Side chain swaps in a minibinder for a chytrid NADH dehydrogenase subunit

The target is NADH dehydrogenase [ubiquinone] 1 beta subcomplex subunit 7 from Chytridiomycetes: MYITEKELEKHQIPLHWRDYCSHLLPALMECQKKNNYAPWKCEEERLTWMKCQYDDHMRRMKIAERERKSAELQKLKQQDADE

The starting binder has 85 residues: PTADEMLEMMLDRLDEALSEVDSEDEFGEIMQEAQLGAPLAIAILAHQESEITGEDPEEIWERLLKLFTKRINAISERHSERLNH

A model of the two together, with the target as the first chain:
């Protein structure tokens, strides 16, 4: 799900939170502000944010692992060619 | 240290930082930053611990999430008690 830059600015979302999960921030931040940032409030919105961050991190780690394996294979091919 | 120990250390520092804060606005801003930023840190810790121990990273993540939630609730409750004086 995409969120527009205009919606991010409307909710004053910092640039460092503007990533794969940014579409979840307007609802969470609005809920937190309404509830005086009490950590026992907005649990559904927070869990959704936390799960998205976990899923995105695990996805990025799988991509990085695939890239490391590709680079190692290419290095091995160059070693064989130099024989 | 373990992922649980690293998260506890992070939470100890947050607790110390908030122990000196009397402004409700400042407390709220710091607590929001922690609630928005900690999930990535928790995900990183879960992945790292899983690579070391072989434990399922989702199980580690759920354990760390429960630890985080318990601690921020406790920090917020102590703040409320402090300001009622």
């Amino acid at each position: 799900m995409y969120i527009t830059e205009k919606e991010l600015e409307k909710h004053q979302i910092p640039l460092h939170w503007r990533d794969y999960c940014s579409h979840l921030l307007p609802a969470l931040m609005e809920c937190q502000k309404k509830n005086n940032y009490a950590p026992w409030k907005c649990e559904e919105e927070r869990l959704t944010w936390m799960k998205c961050q976990y899923d995105d991190h695990m996805r990025r780690m799988k991509i990085a692992e695939r890239e490391r394996k590709s680079a190692e294979l290419q290095k091995l091919k160059q070693q064989d060619a130099d024989e | 240290p373990t992922a649980d120990e690293m998260l506890e250390m992070m939470l100890d520092r947050l607790d110390e930082a908030l122990s000196e804060v009397d402004s409700e606005d400042e407390f709220g801003e710091i607590m929001q930053e922690a609630q928005l930023g900690a999930p990535l840190a928790i995900a990183i810790l879960a992945h790292q611990e899983s690579e070391i121990t072989g434990e399922d990273p989702e199980e580690i993540w759920e354990r760390l999430l429960k630890l985080f939630t318990k601690r921020i609730n406790a920090i917020s409750e102590r703040h409320s008690e402090r300001l009622n004086h």

The site spans target helices carrying L28, M29, W49, M50, Y54 and H57, and a loop carrying Y37, P39 and W40. Binder helices 2 (including positions 28 to 47) and 3 (57 to 77) lie against it. All structures and outcomes here are computed, not measured. Each trial makes swaps in the incumbent, the best binder so far.

Trial 1 is L36->N + A43->Y + W61->A. Binder L36 touches target L25, L28 and M29, A43 meets target Y54 and H57, and W61 covers target M50, K51 and Y54. The prediction is a far worse binder. No reliable placement emerges; stripping two large hydrophobic side chains is a plausible cause.

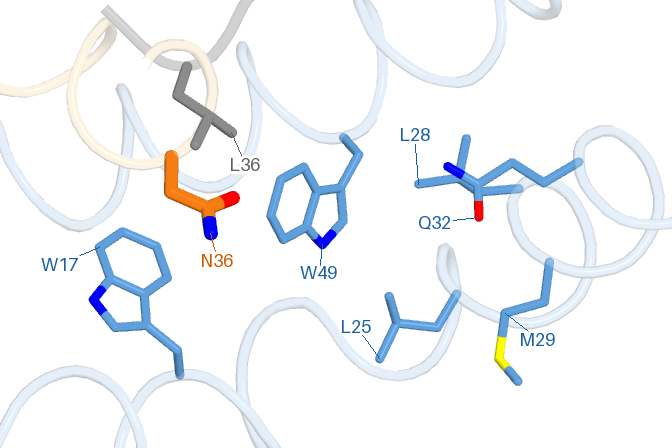
L36->N near target L25, L28 and M29, with the old side chain gray, the new one orange and target residues blue. The close-ups each come from a single predicted structure, whose polar contacts are dashed; the discussion ignores those that don't recur across predictions.

Trial 2 is L65->V + T69->D + E77->K. The old residues respectively touch target M50, graze target R46 and graze target W40. The model expects improved binding, and this becomes the incumbent. Binder V65 keeps its contact, K77 has no steady partner, and D69 forms a salt bridge with target R46. That charge pairing probably helps, though it is not tested alone.

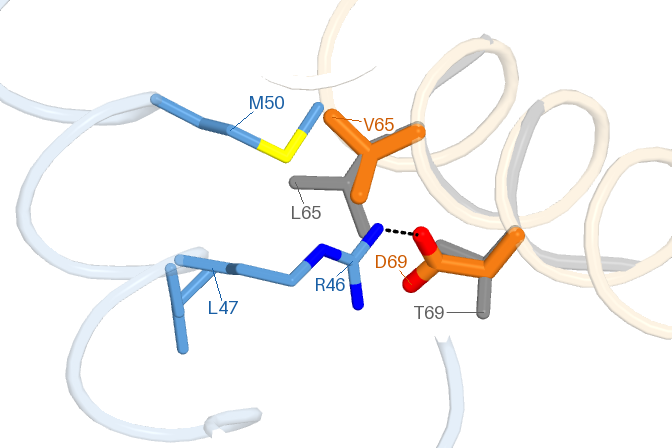
L65->V and T69->D beside target R46, L47 and M50.

Trial 3 is Q32->L + L36->I + W61->L. Binder Q32 hydrogen bonds to target Q32, L36 touches target L28 and M29, and W61 covers target M50, K51 and Y54. The variant is expected to fall far short of the incumbent. Its placement is uncertain, but hydrophobicity alone seems insufficient at these positions.

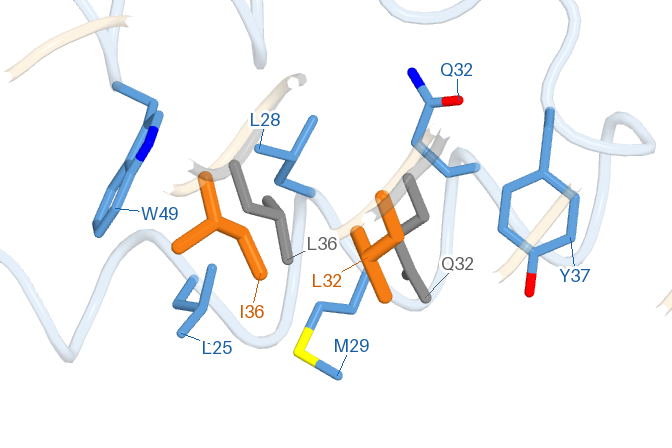
L36->I and Q32->L near target L28, M29, Q32 and Y37.

Trial 4, L36->F + I44->L + I72->K, changes residues touching target L28, H57 and P39, respectively. Summed up, the prediction is much worse. There is no dependable complex to inspect; a bulky ring or a charge at a nonpolar contact could be responsible.

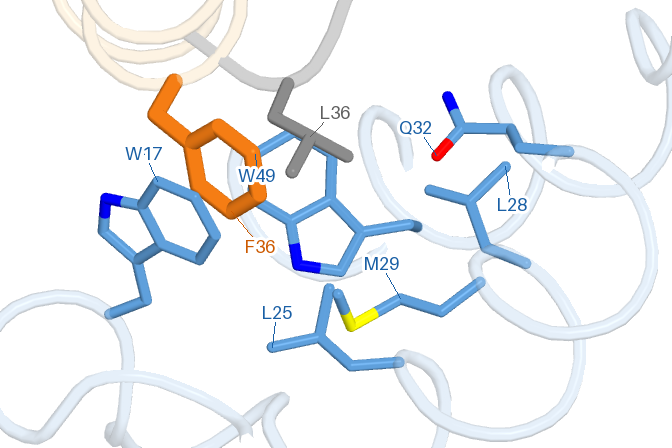
L36->F among target L25, L28, M29 and W49.

Trial 5 is I72->L, where isoleucine rests against target P39. This is probably a better binder by the model, and it is carried forward. Leucine keeps that contact, while binder M31 reaches target P39 and binder Q35 gains a hydrogen bond to target R46. The bond between the two chains' Q32 residues disappears. Moving the side chain's branch point may let the target loop settle better.

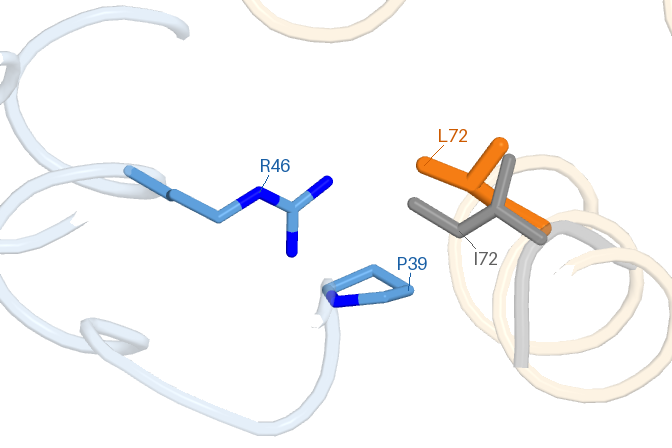
I72->L beside target P39 and R46.

Trial 6, W61->A, removes the ring lying against target M50, K51 and Y54. The model expects greatly diminished binding. Alanine retains only target Y54, and new contacts from binder Q32 and E33 do not compensate. This swap stands alone, so tryptophan's broad face looks like a real anchor.

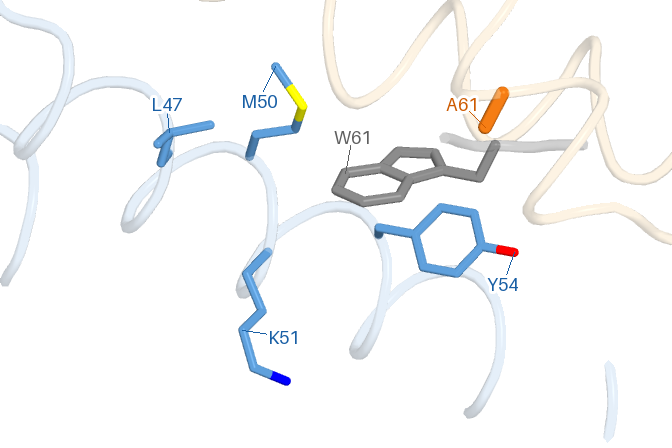
W61->A beside target M50, K51 and Y54.

Trial 7 is L36->M + P39->I + L72->I. Binder L36 touches target L28, binder P39 meets target W49, M50 and Q53, and L72 meets target P39. Expected binding falls well below the incumbent's, with no trustworthy placement. Undoing trial 5 presumably costs something, but the swaps cannot be separated.

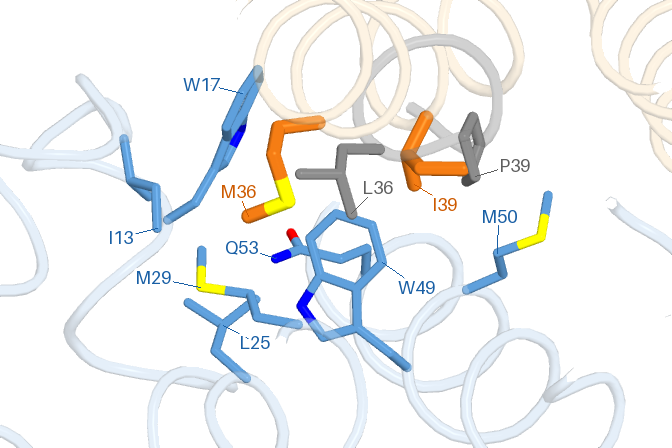
L36->M and P39->I near target M29, W49, M50 and Q53.

Trial 8 is G37->Y + W61->V + F68->Y. Binder G37 has no steady partner, W61 covers its usual patch, and F68 brushes target R46 and M50. In short, the forecast is far worse. The model cannot place this binder reliably, and losing the tryptophan may be explanation enough.

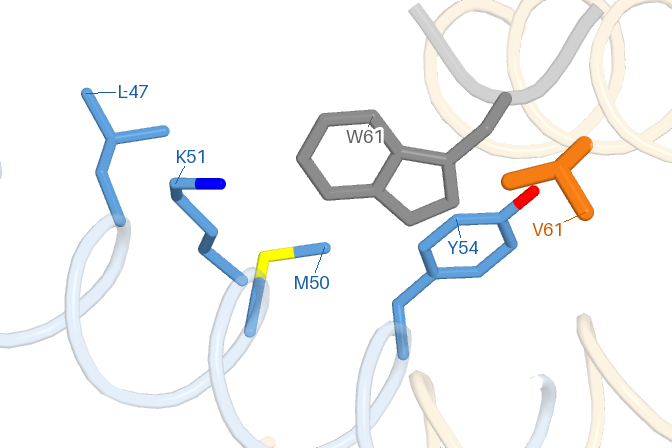
W61->V beside target M50, K51 and Y54.

Trial 9 is P39->G, where the binder's proline sits against target W49, M50 and Q53. The prediction is a roughly neutral change. Glycine only skims target M50 and Q53, but the backbone of binder L40 gains a hydrogen bond to target Q53, perhaps offsetting the lost packing.

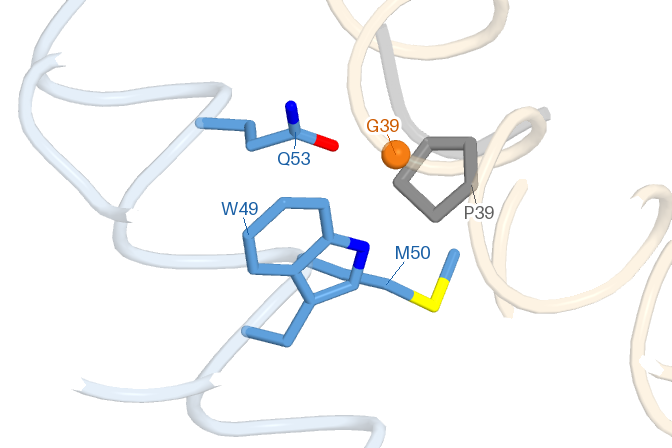
P39->G beside target W49, M50 and Q53.

Trial 10 is E33->Q + H47->L + N73->I + S76->Y. Binder E33 has no steady partner, H47 touches target M58 and M61, N73 bonds to target W40's backbone, and S76 touches target P39. The model expects improved binding, so all four swaps stay.

Binder Y76 now lies along target Y37 through W40 and hydrogen bonds to target N36's backbone. Binder I73 touches target P39 and W40, L47 meets target H57 and M58, and Q33 grazes target W17. Fuller coverage of the loop is the likeliest benefit, though no swap is isolated.

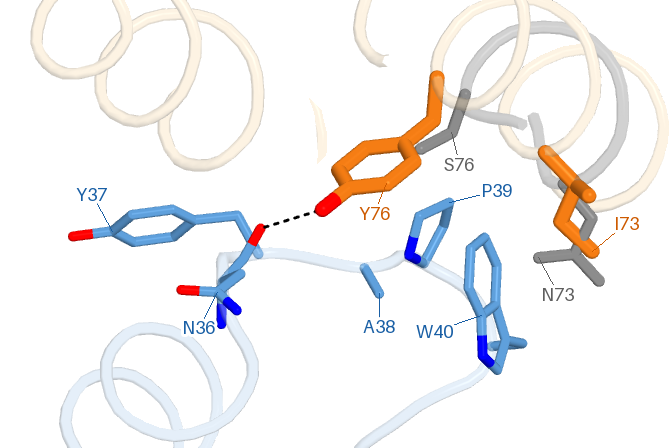
S76->Y and N73->I along target N36 through W40.

Trial 11 is Q32->E + I44->Y + Y76->S. The old residues contact target Q32 and Y37, target H57, and the target loop, respectively. The variant is expected to trail the incumbent badly. Binder E32 loses the hydrogen bond, Y44 hardly reaches target H57, and S76 keeps only target P39. Uncovering the loop probably contributes.

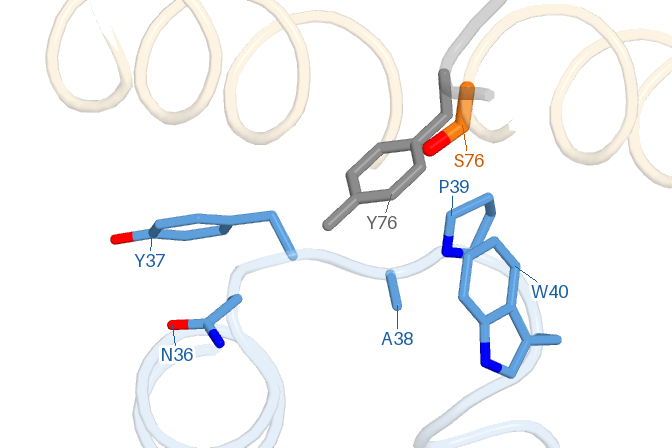
Y76->S along target N36 through W40.

Trial 12 is G28->N + Q35->V + A43->G. Binder G28 grazes target Y37, Q35 bonds to target Q32, R46 and the Y37 backbone, and A43 meets target Y54 and H57. The computed verdict is much worse. Binder N28 gains contact with target Y37, but V35 merely leans on target R46 and G43 scarcely meets its partners. Lost hydrogen bonds and glycine's poor helix propensity are both suspects.

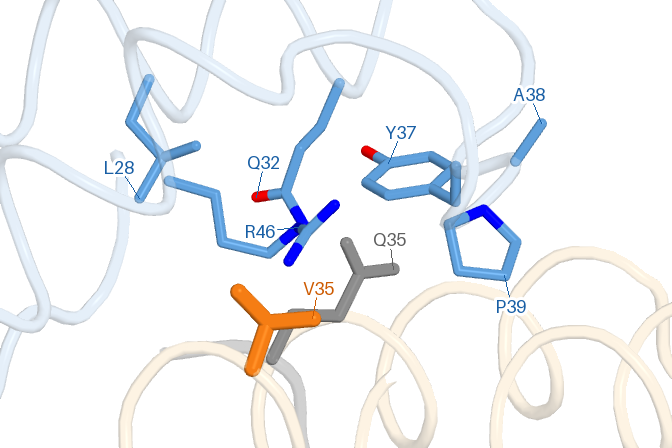
Q35->V near target Q32, Y37, P39 and R46.

Trial 13 is G28->M, at the glycine that grazes target Y37. The model calls this probably neutral. Methionine reaches target N36 and Y37, while binder Q32 loses its hydrogen bond and binder L36 loses target M29. These changes may cancel, and the incumbent stays.

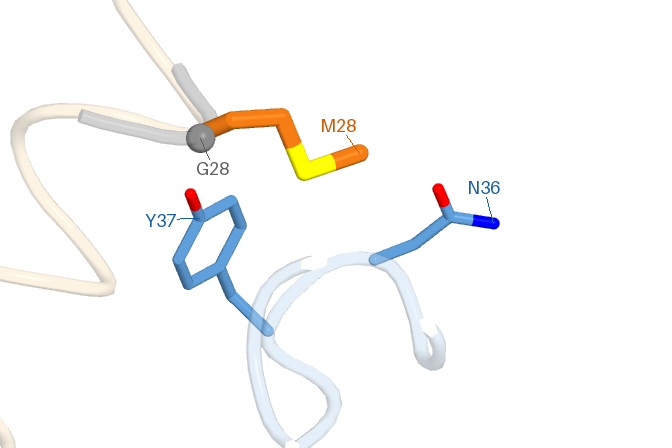
G28->M beside target N36 and Y37.

Trial 14 is G28->L + P39->V + I44->W + W61->Y, at residues next to target Y37, W49, H57 and K51, respectively. The model expects sharply diminished binding. Binder L28 adds loop contact, V39 keeps proline's partners, and W44 only brushes target H57. Binder Y61 keeps target Y54 and bonds to target M50's backbone, but gives up packing against target M50 and K51. Tyrosine may be too small a substitute, although the other swaps confound this.

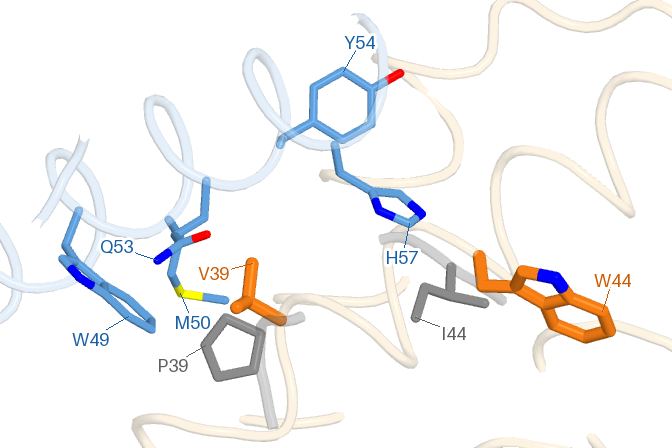
P39->V and I44->W near target W49, M50, Q53 and H57.

Trial 15 is M31->G + L45->M + W61->A. Binder M31 touches target P39, L45 has no steady partner, and W61 covers target M50, K51 and Y54. The variant is expected to bind far less well than the incumbent. No credible arrangement emerges, but the result agrees with W61->A alone.

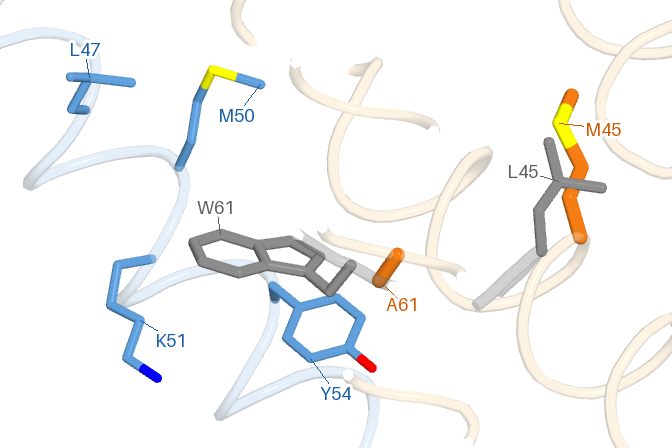
W61->A and L45->M with target M50, K51 and Y54.

Trial 16 is D69->W + L72->A + Y76->V. Binder D69 pairs with target R46, L72 touches target P39, and Y76 spans the target loop. Put briefly, the prediction is far worse. Binder W69 touches target P39, R46 and M50 without a salt bridge, A72 loses steady contact, and V76 keeps only target P39 and W40. The added ring apparently cannot repay those losses.

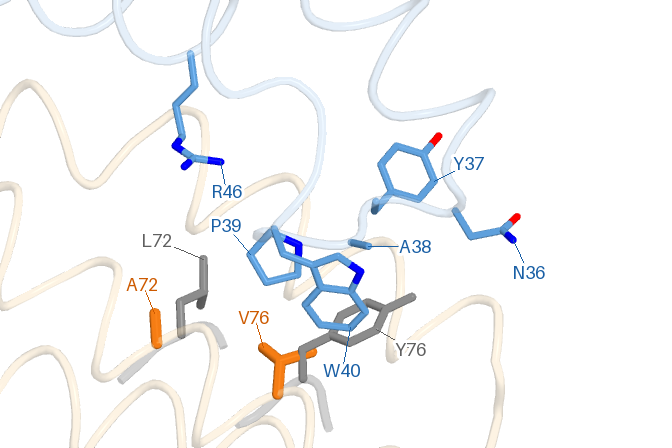
Y76->V and L72->A near target N36 through W40 and R46.

The best design is that of trial 10, which also carries the swaps of trials 2 and 5 and is predicted to bind far better than the start: PTADEMLEMMLDRLDEALSEVDSEDEFGEIMQQAQLGAPLAIAILALQESEITGEDPEEIWERLVKLFDKRLIAIYKRHSERLNH

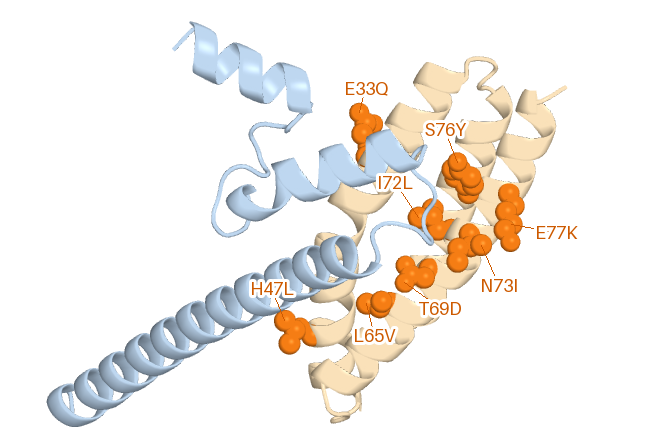
The final complex, with the target pale blue, the binder pale orange and side chains that differ from the start as orange spheres.

The predictions favor tryptophan at binder position 61, across target M50, K51 and Y54, and leucine over isoleucine at 72, against target P39. Single swaps support both. Grouped swaps suggest tyrosine at 76 and isoleucine at 73 to cover the target loop, aspartate at 69 opposite target R46, glutamine at 35 for hydrogen bonding, and leucine at 36 against target L25, L28 and M29.

Binder positions 28 and 39 look more forgiving, accepting methionine and glycine respectively without predicted gain. The predictions argue against shrinking binder W61 and, less cleanly, against shrinking L72 or Y76, replacing L36 or Q35, or putting large aromatics at 43 and 44 beside target H57.